Our starting design is a 67-residue minibinder that lays two helices against a Mov34/MPN/PAD-1 family protein from Pseudomonas.

Target sequence: MQPLSLIDRETCHLVVISSDVLELISRYQQSAPEDCEAGGILIGVMHGPHLEITGATEPQQTDKRSRMRFRRSEAGHQLILNRRWENSGGTENYVGEWHTHPERDPQPSSIDLREWSRASKRLGEPMIVIIGGQISNYYAVVDDRKCRVLHAISCIP

Starting binder: MTRAERLREIYLNVLHLFPDESEDELADIVFDAEGIVDHRFRYSDEDLAELKRLYREAKERGDYLPR

Predicted structure:
Amino acid sequence: MQPLSLIDRETCHLVVISSDVLELISRYQQSAPEDCEAGGILIGVMHGPHLEITGATEPQQTDKRSRMRFRRSEAGHQLILNRRWENSGGTENYVGEWHTHPERDPQPSSIDLREWSRASKRLGEPMIVIIGGQISNYYAVVDDRKCRVLHAISCIP
Amino acid sequence: MTRAERLREIYLNVLHLFPDESEDELADIVFDAEGIVDHRFRYSDEDLAELKRLYREAKERGDYLPR
Repeated sequence: MQPLSLIDRETCHLVVISSDVLELISRYQQSAPEDCEAGGILIGVMHGPHLEITGATEPQQTDKRSRMRFRRSEAGHQLILNRRWENSGGTENYVGEWHTHPERDPQPSSIDLREWSRASKRLGEPMIVIIGGQISNYYAVVDDRKCRVLHAISCIP
Repeated sequence: MTRAERLREIYLNVLHLFPDESEDELADIVFDAEGIVDHRFRYSDEDLAELKRLYREAKERGDYLPR
């Protein structure tokens, strides 16, 4: 699987997602009616104004999961993030979050948008959000209460 | 898919999104994207010349028309 290159049309900033992260999210796809939502944080490296998403955390045992909701408990995800930060010499950091929806081509809910707005304010920087669906994924940047869809510029043959 | 084929496809997608941007600006976007994917952040004059050739071919022939 090739990495996915996306662009923010407003800023011309790039977001490149490693194939490992795409594969991780696809493993938690809600293919059956009983499958619970999954989620985690996104980890990445800045290249000037551009972002490479190099990792993601998986659901932790302390997280709360249901078919329609994923609530992350920070401790397990923070531990993984701290290890990645240390191993990278301080270049890998938190860059956003991901979760899944049961629909084919997901769109964020009003709850998603509110939670992302709060998270972006706490972060004080733009953050990347990914929703994994059955057919397609939703990719966006959340910046100052705006949620802007990212556009693919790499193709999958 | 060859490197040339991959660069051409990225270039046409970027051109579709930004049809009024300059040749140099589009090339910068494409090379930045490839640099992140390949972890290569140095670009030779030959690399730039090849991308400019691909730009001209796409414009003249319509070989990778926007979807």

Every structure and binding verdict here comes from computed predictions of the interface, with no experiment behind it.

The binder's first helix follows the target's loop from H151 to C155, while its second rests on strands carrying target I7, L14, V16, H47, H50 and E52. Each candidate is built from the best design so far, the baseline, and compared with it.

## Positions 10, 13 and 32

What happens if we change I to M at position 10, N to Y at 13 and D to W at 32? Binder I10 touches target I153 and S154, N13 hydrogen-bonds to target I153's backbone, and D32 to target H50.

The candidate is predicted to bind worse and has no reliable pose. Both hydrogen bonds may suffer, but we cannot single out one mutation.

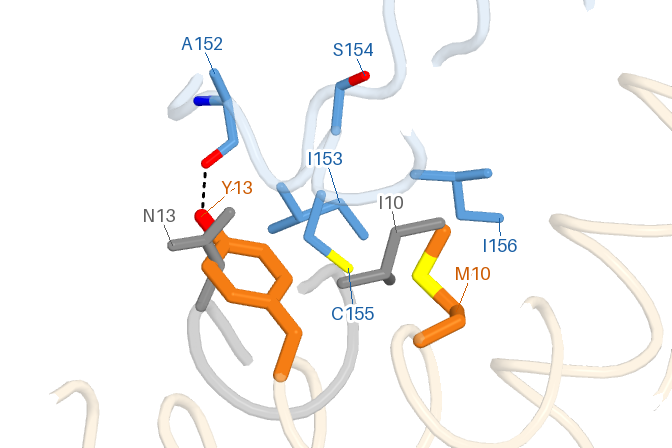
N to Y at 13 and I to M at 10 near target I153 and S154, with old side chains gray, new ones orange and target residues blue. Only one of the repeated predictions is pictured each time, with dashes for its possible hydrogen bonds; the text follows the consensus of the predictions, so the two can differ.

## Position 8

Does R to F at position 8 matter, when this first-helix arginine has no lasting target contact?

Predicted binding stays about the same. Phenylalanine finds no partner either, which probably explains why, although binder I36 picks up target L14. We keep the baseline.

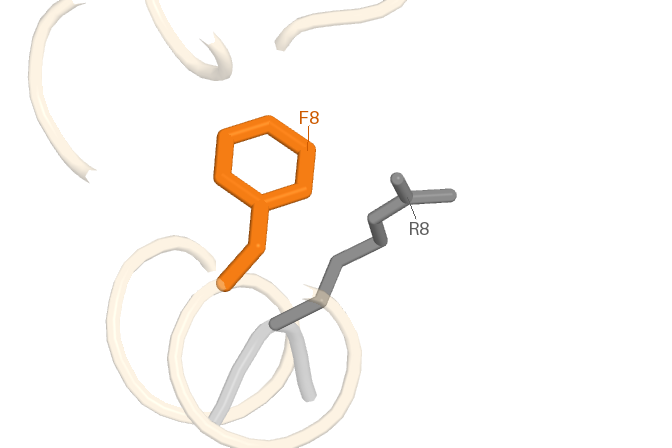
R to F at 8, with no target residue near enough to draw.

## Position 1

How about M to R at position 1, a loop residue also lacking steady contact?

This is expected to hurt, and the binder's placement becomes uncertain. The contacts do not explain it.

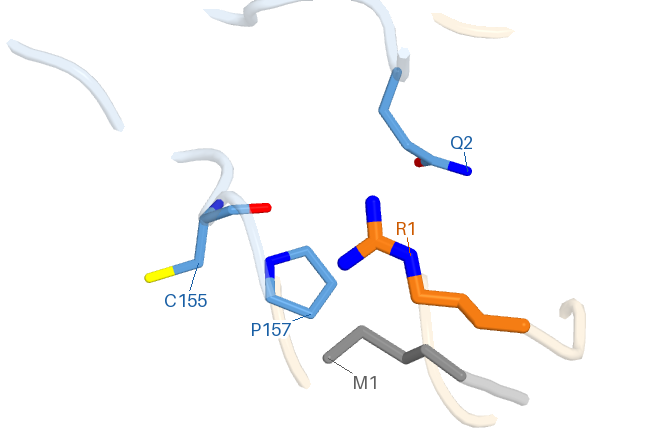
M to R at 1, overlaid on the baseline pose near target Q2, C155 and P157.

## Positions 6, 9 and 33

What follows from R to H at position 6, E to L at 9 and A to N at 33? Binder R6 has no steady partner, E9 touches target C155, and A33 meets target L14.

Worse binding is predicted, without a dependable pose. Asparagine may be too large and polar beside target L14, though the other mutations could contribute.

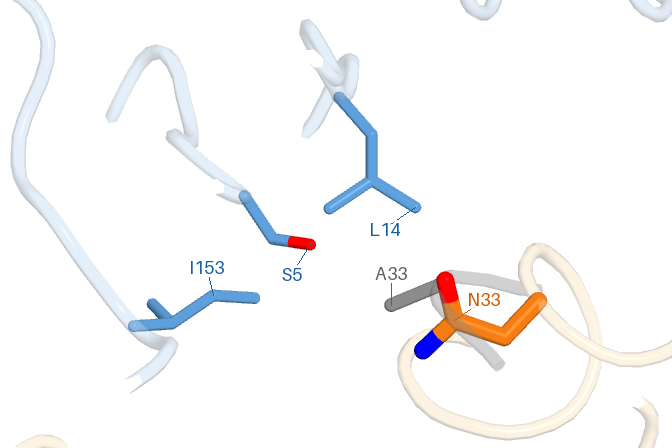
A to N at 33, overlaid on the baseline pose near target S5, L14 and I153.

## Position 32

And D to L at position 32 alone, replacing the second helix's hydrogen-bond partner for target H50?

The mutation is expected to hurt, and no clear pose emerges. Leucine's side chain cannot hydrogen-bond and may suit this polar neighbor poorly.

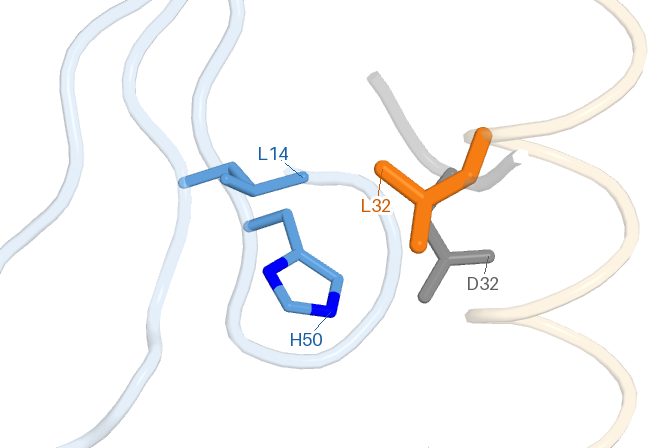
D to L at 32 beside target L14 and H50.

## Position 29

Binder I29, in the second helix, rests against target I7. What does I to V at position 29 do?

It is predicted to bind far better and becomes the baseline. Valine, one carbon smaller, only grazes target I7 and L14, and binder D32 loses its hydrogen bond to target H50. These lighter contacts leave the gain unexplained.

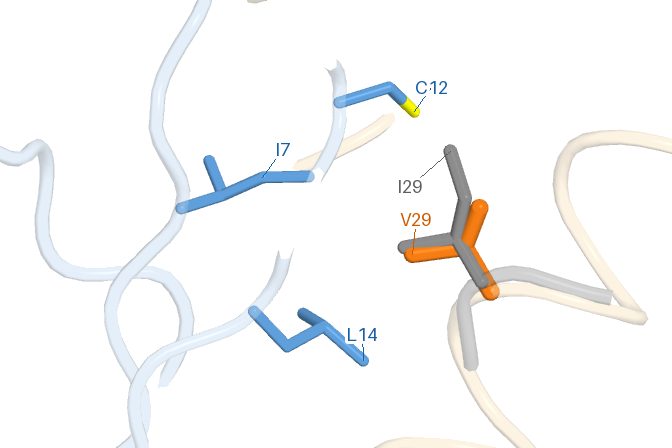
I to V at 29 near target I7, C12 and L14.

## Positions 1, 32 and 36

What if we combine M to I at position 1, D to L at 32 and I to Q at 36? Binder M1 now brushes target C155, D32 grazes target L14 and H50, and I36 nestles among target V16, H47, H50 and E52.

The combination is expected to hurt badly, leaving the pose unresolved. Leucine at 32 has already fared poorly, and glutamine may additionally weaken the packing at 36.

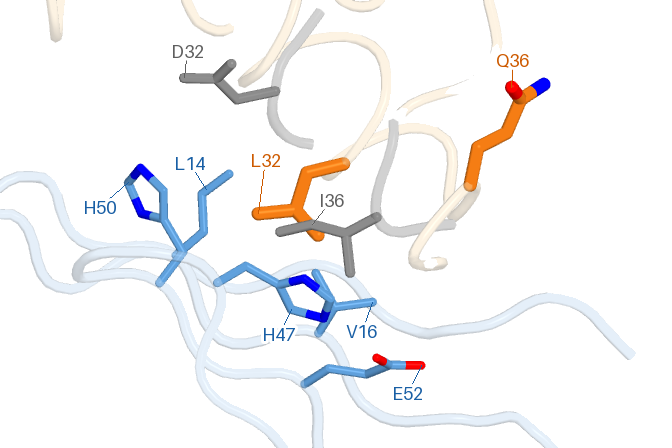
I to Q at 36 and D to L at 32 near target L14, V16, H47, H50 and E52.

## Position 37

Binder V37, in the second helix, leans on target P3. How does V to L at position 37 fare?

It is predicted to bind far worse, with no trustworthy placement. Both residues are hydrophobic, so leucine's extra length or different branching is the likely problem.

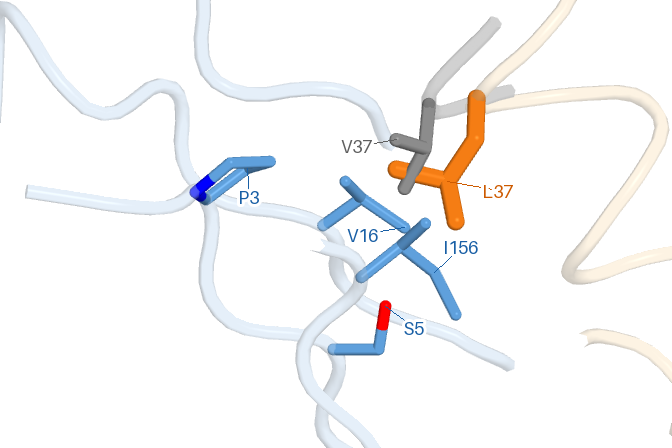
V to L at 37 near target P3, S5 and V16.

## Position 36

What does I to Q at position 36 do alone, where isoleucine meets target V16, H47, H50 and E52?

Much worse binding is predicted, and the pose is uncertain. Despite its polar members, this patch seems to prefer a branched hydrocarbon to a flexible amide.

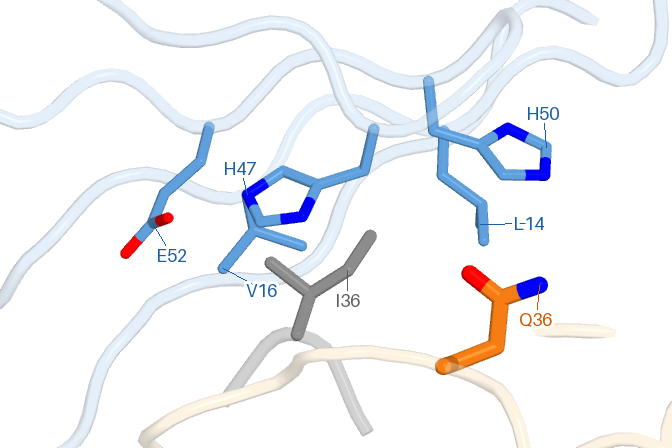
I to Q at 36, overlaid on the baseline pose near target V16, H47, H50 and E52.

## Positions 1, 17 and 39

What about M to Y at position 1, L to V at 17 and H to R at 39? Binder M1 and H39 graze target C155 and H47, respectively, while L17 touches target H151 and makes a backbone hydrogen bond to target R9.

Together they are expected to hurt. Binder Y1 still grazes target C155, R39 has no steady partner, and V17 touches target R9 without the hydrogen bond or the H151 contact. Valine's shorter reach may be partly responsible.

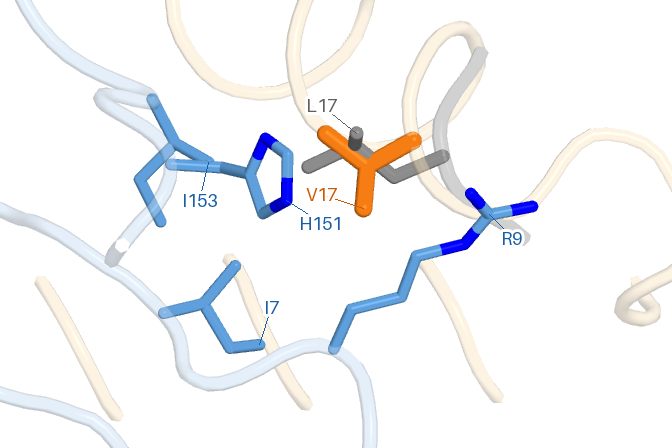
L to V at 17 near target R9 and H151.

## Phenylalanine at 32

With binder D32 just brushing target L14 and H50, what would D to F at position 32 do?

The candidate is predicted to bind far worse and lacks a convincing pose. A rigid, nonpolar ring may fit poorly here.

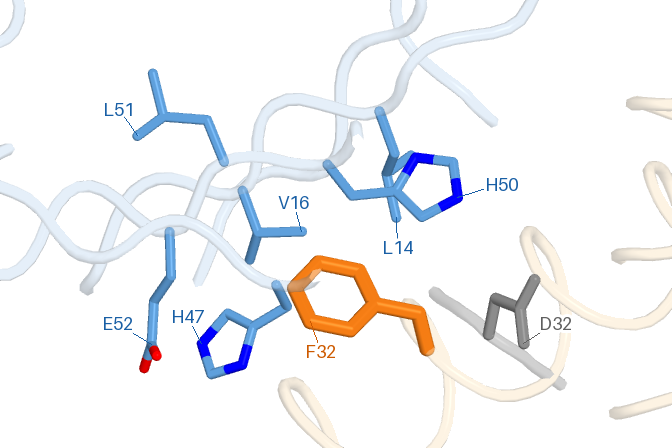
D to F at 32 near target L14, H47 and H50.

## Histidine at 32

How does a polar ring fare, with D to H at position 32 replacing the same light contacts?

It too is expected to hurt greatly, with placement again unclear. Polarity alone is apparently insufficient, so shape or charge may matter.

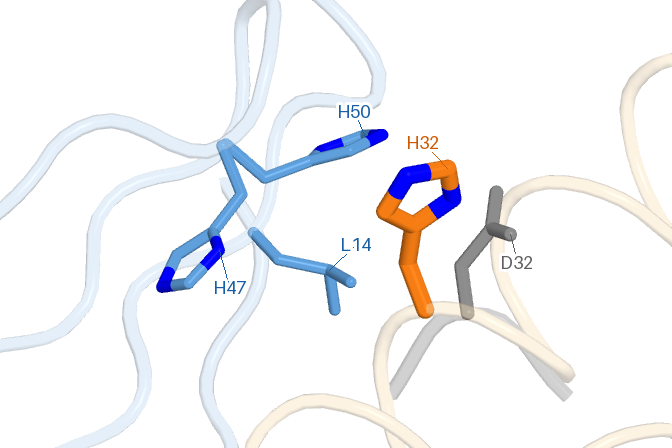
D to H at 32 near target L14, H47 and H50.

## Positions 10, 14 and 29

What comes of I to Q at position 10, V to Y at 14 and V to W at 29? Binder I10 touches target I153 and S154, V14 shares target I153, and V29 skims target I7 and L14.

The prediction is far worse binding, with no settled pose. Two large rings may crowd the interface, though their effects cannot be separated from glutamine's.

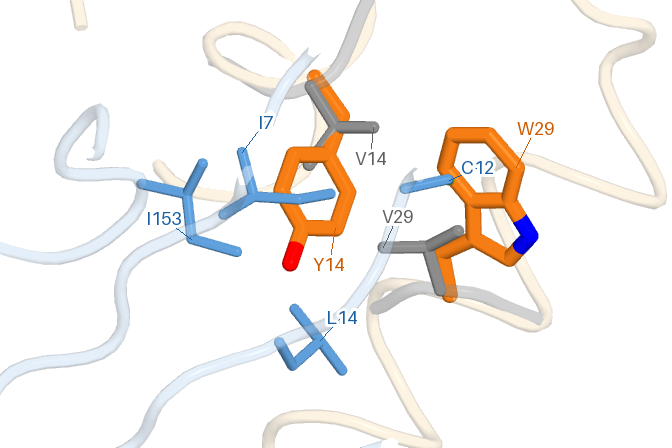
V to W at 29 and V to Y at 14, overlaid on the baseline pose near target I7, L14 and I153.

## Positions 9, 10 and 18

And E to F at position 9, I to Q at 10 and F to K at 18? Binder E9 meets target C155, I10 meets target I153 and S154, and loop residue F18 covers target I7, R9 and C12.

These are expected to hurt severely, and the binder cannot be reliably placed. Making two hydrophobic contact residues polar is a plausible cause.

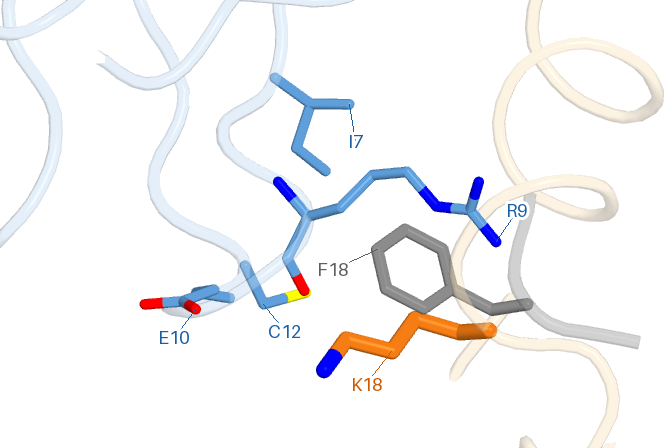
F to K at 18, overlaid on the baseline pose near target I7, R9 and C12.

## Position 10

What does I to M at position 10 do by itself, where isoleucine lies against target I153 and S154?

It is expected to help greatly, and we carry it forward. Methionine keeps both partners, and binder V29 now sits firmly against target L14. The flexible, unbranched chain may let the helices settle better, a benefit unseen in the first candidate's combination.

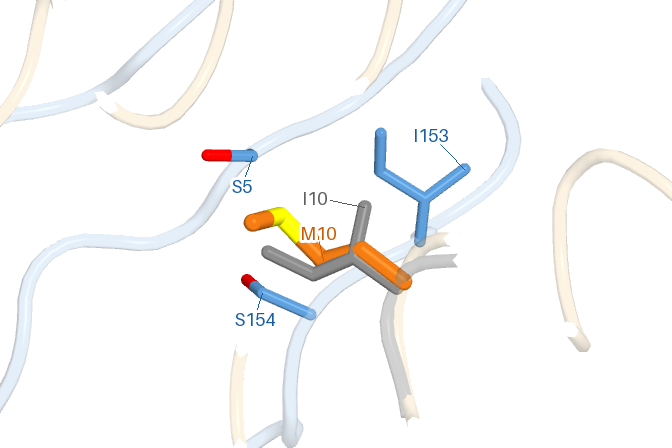
I to M at 10 near target S5, I153 and S154.

## Positions 9, 29 and 32

What if we change E to V at position 9, V to I at 29 and D to R at 32? The current residues touch target C155, L14 and H50, respectively.

This candidate is predicted to bind better and becomes the baseline. Binder V9 keeps target C155, joined by binder M1, and I29 returns to target I7. Binder R32 lies against target L14 and H50 and hydrogen-bonds to the latter. Its flexible stem and polar tip may satisfy both neighbors, but none of these mutations is tested alone on this baseline.

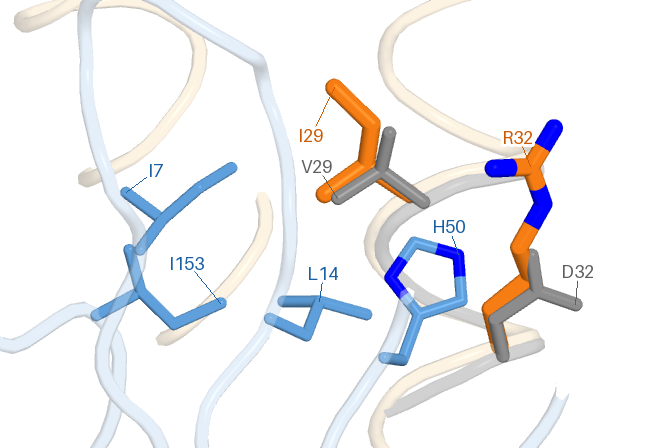
D to R at 32 and V to I at 29 near target I7, L14 and H50.

## Position 33

Binder A33 presses its methyl group against target L14. What does A to G at position 33 change?

Far worse binding is predicted, with no secure pose. Glycine removes that methyl and probably loosens the helix too, so alanine stays.

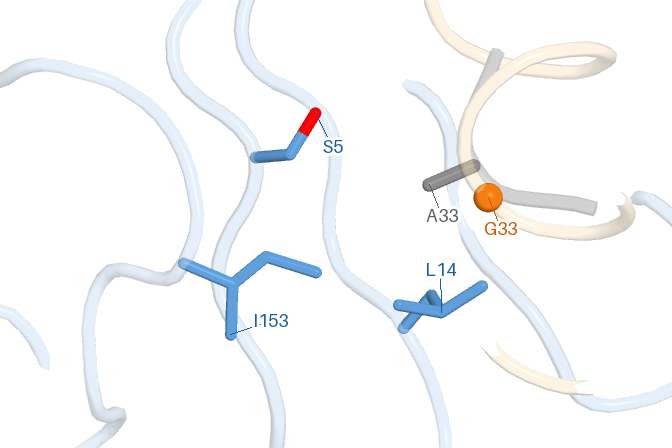
A to G at 33, overlaid on the baseline pose near target S5, L14 and I153.

## What the target wants

The best design carries V9, M10 and R32, with I29 restored, and is predicted to bind far better than the start.

Final binder: MTRAERLRVMYLNVLHLFPDESEDELADIVFRAEGIVDHRFRYSDEDLAELKRLYREAKERGDYLPR

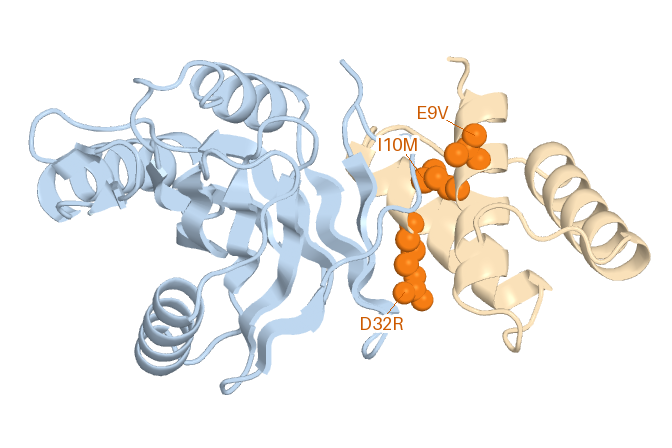
The final complex, with the target pale blue, the binder pale orange and side chains that differ from the start as orange spheres.

Along the first helix and the following loop, the predictions favor hydrophobic side chains: binder M10 and V14 on target I153, L17 on target H151, and F18 across target I7, R9 and C12. Binder N13 and the backbone at 17 add hydrogen bonds.

On the second helix, they favor valine or isoleucine at 29, depending on the accompanying residues, a small alanine at 33 against target L14, isoleucine at 36 against target V16, H47 and E52, and valine at 37 against target P3. Position 32, beside target H50, accepts aspartate or, in the final combination, arginine.

They argue most directly against leucine, phenylalanine or histidine at 32, glycine at 33, glutamine at 36, leucine at 37 and arginine at 1. Bulky rings at 14 and 29 and polar residues at 10 and 18 also look unfavorable, though that evidence comes only from combined mutations.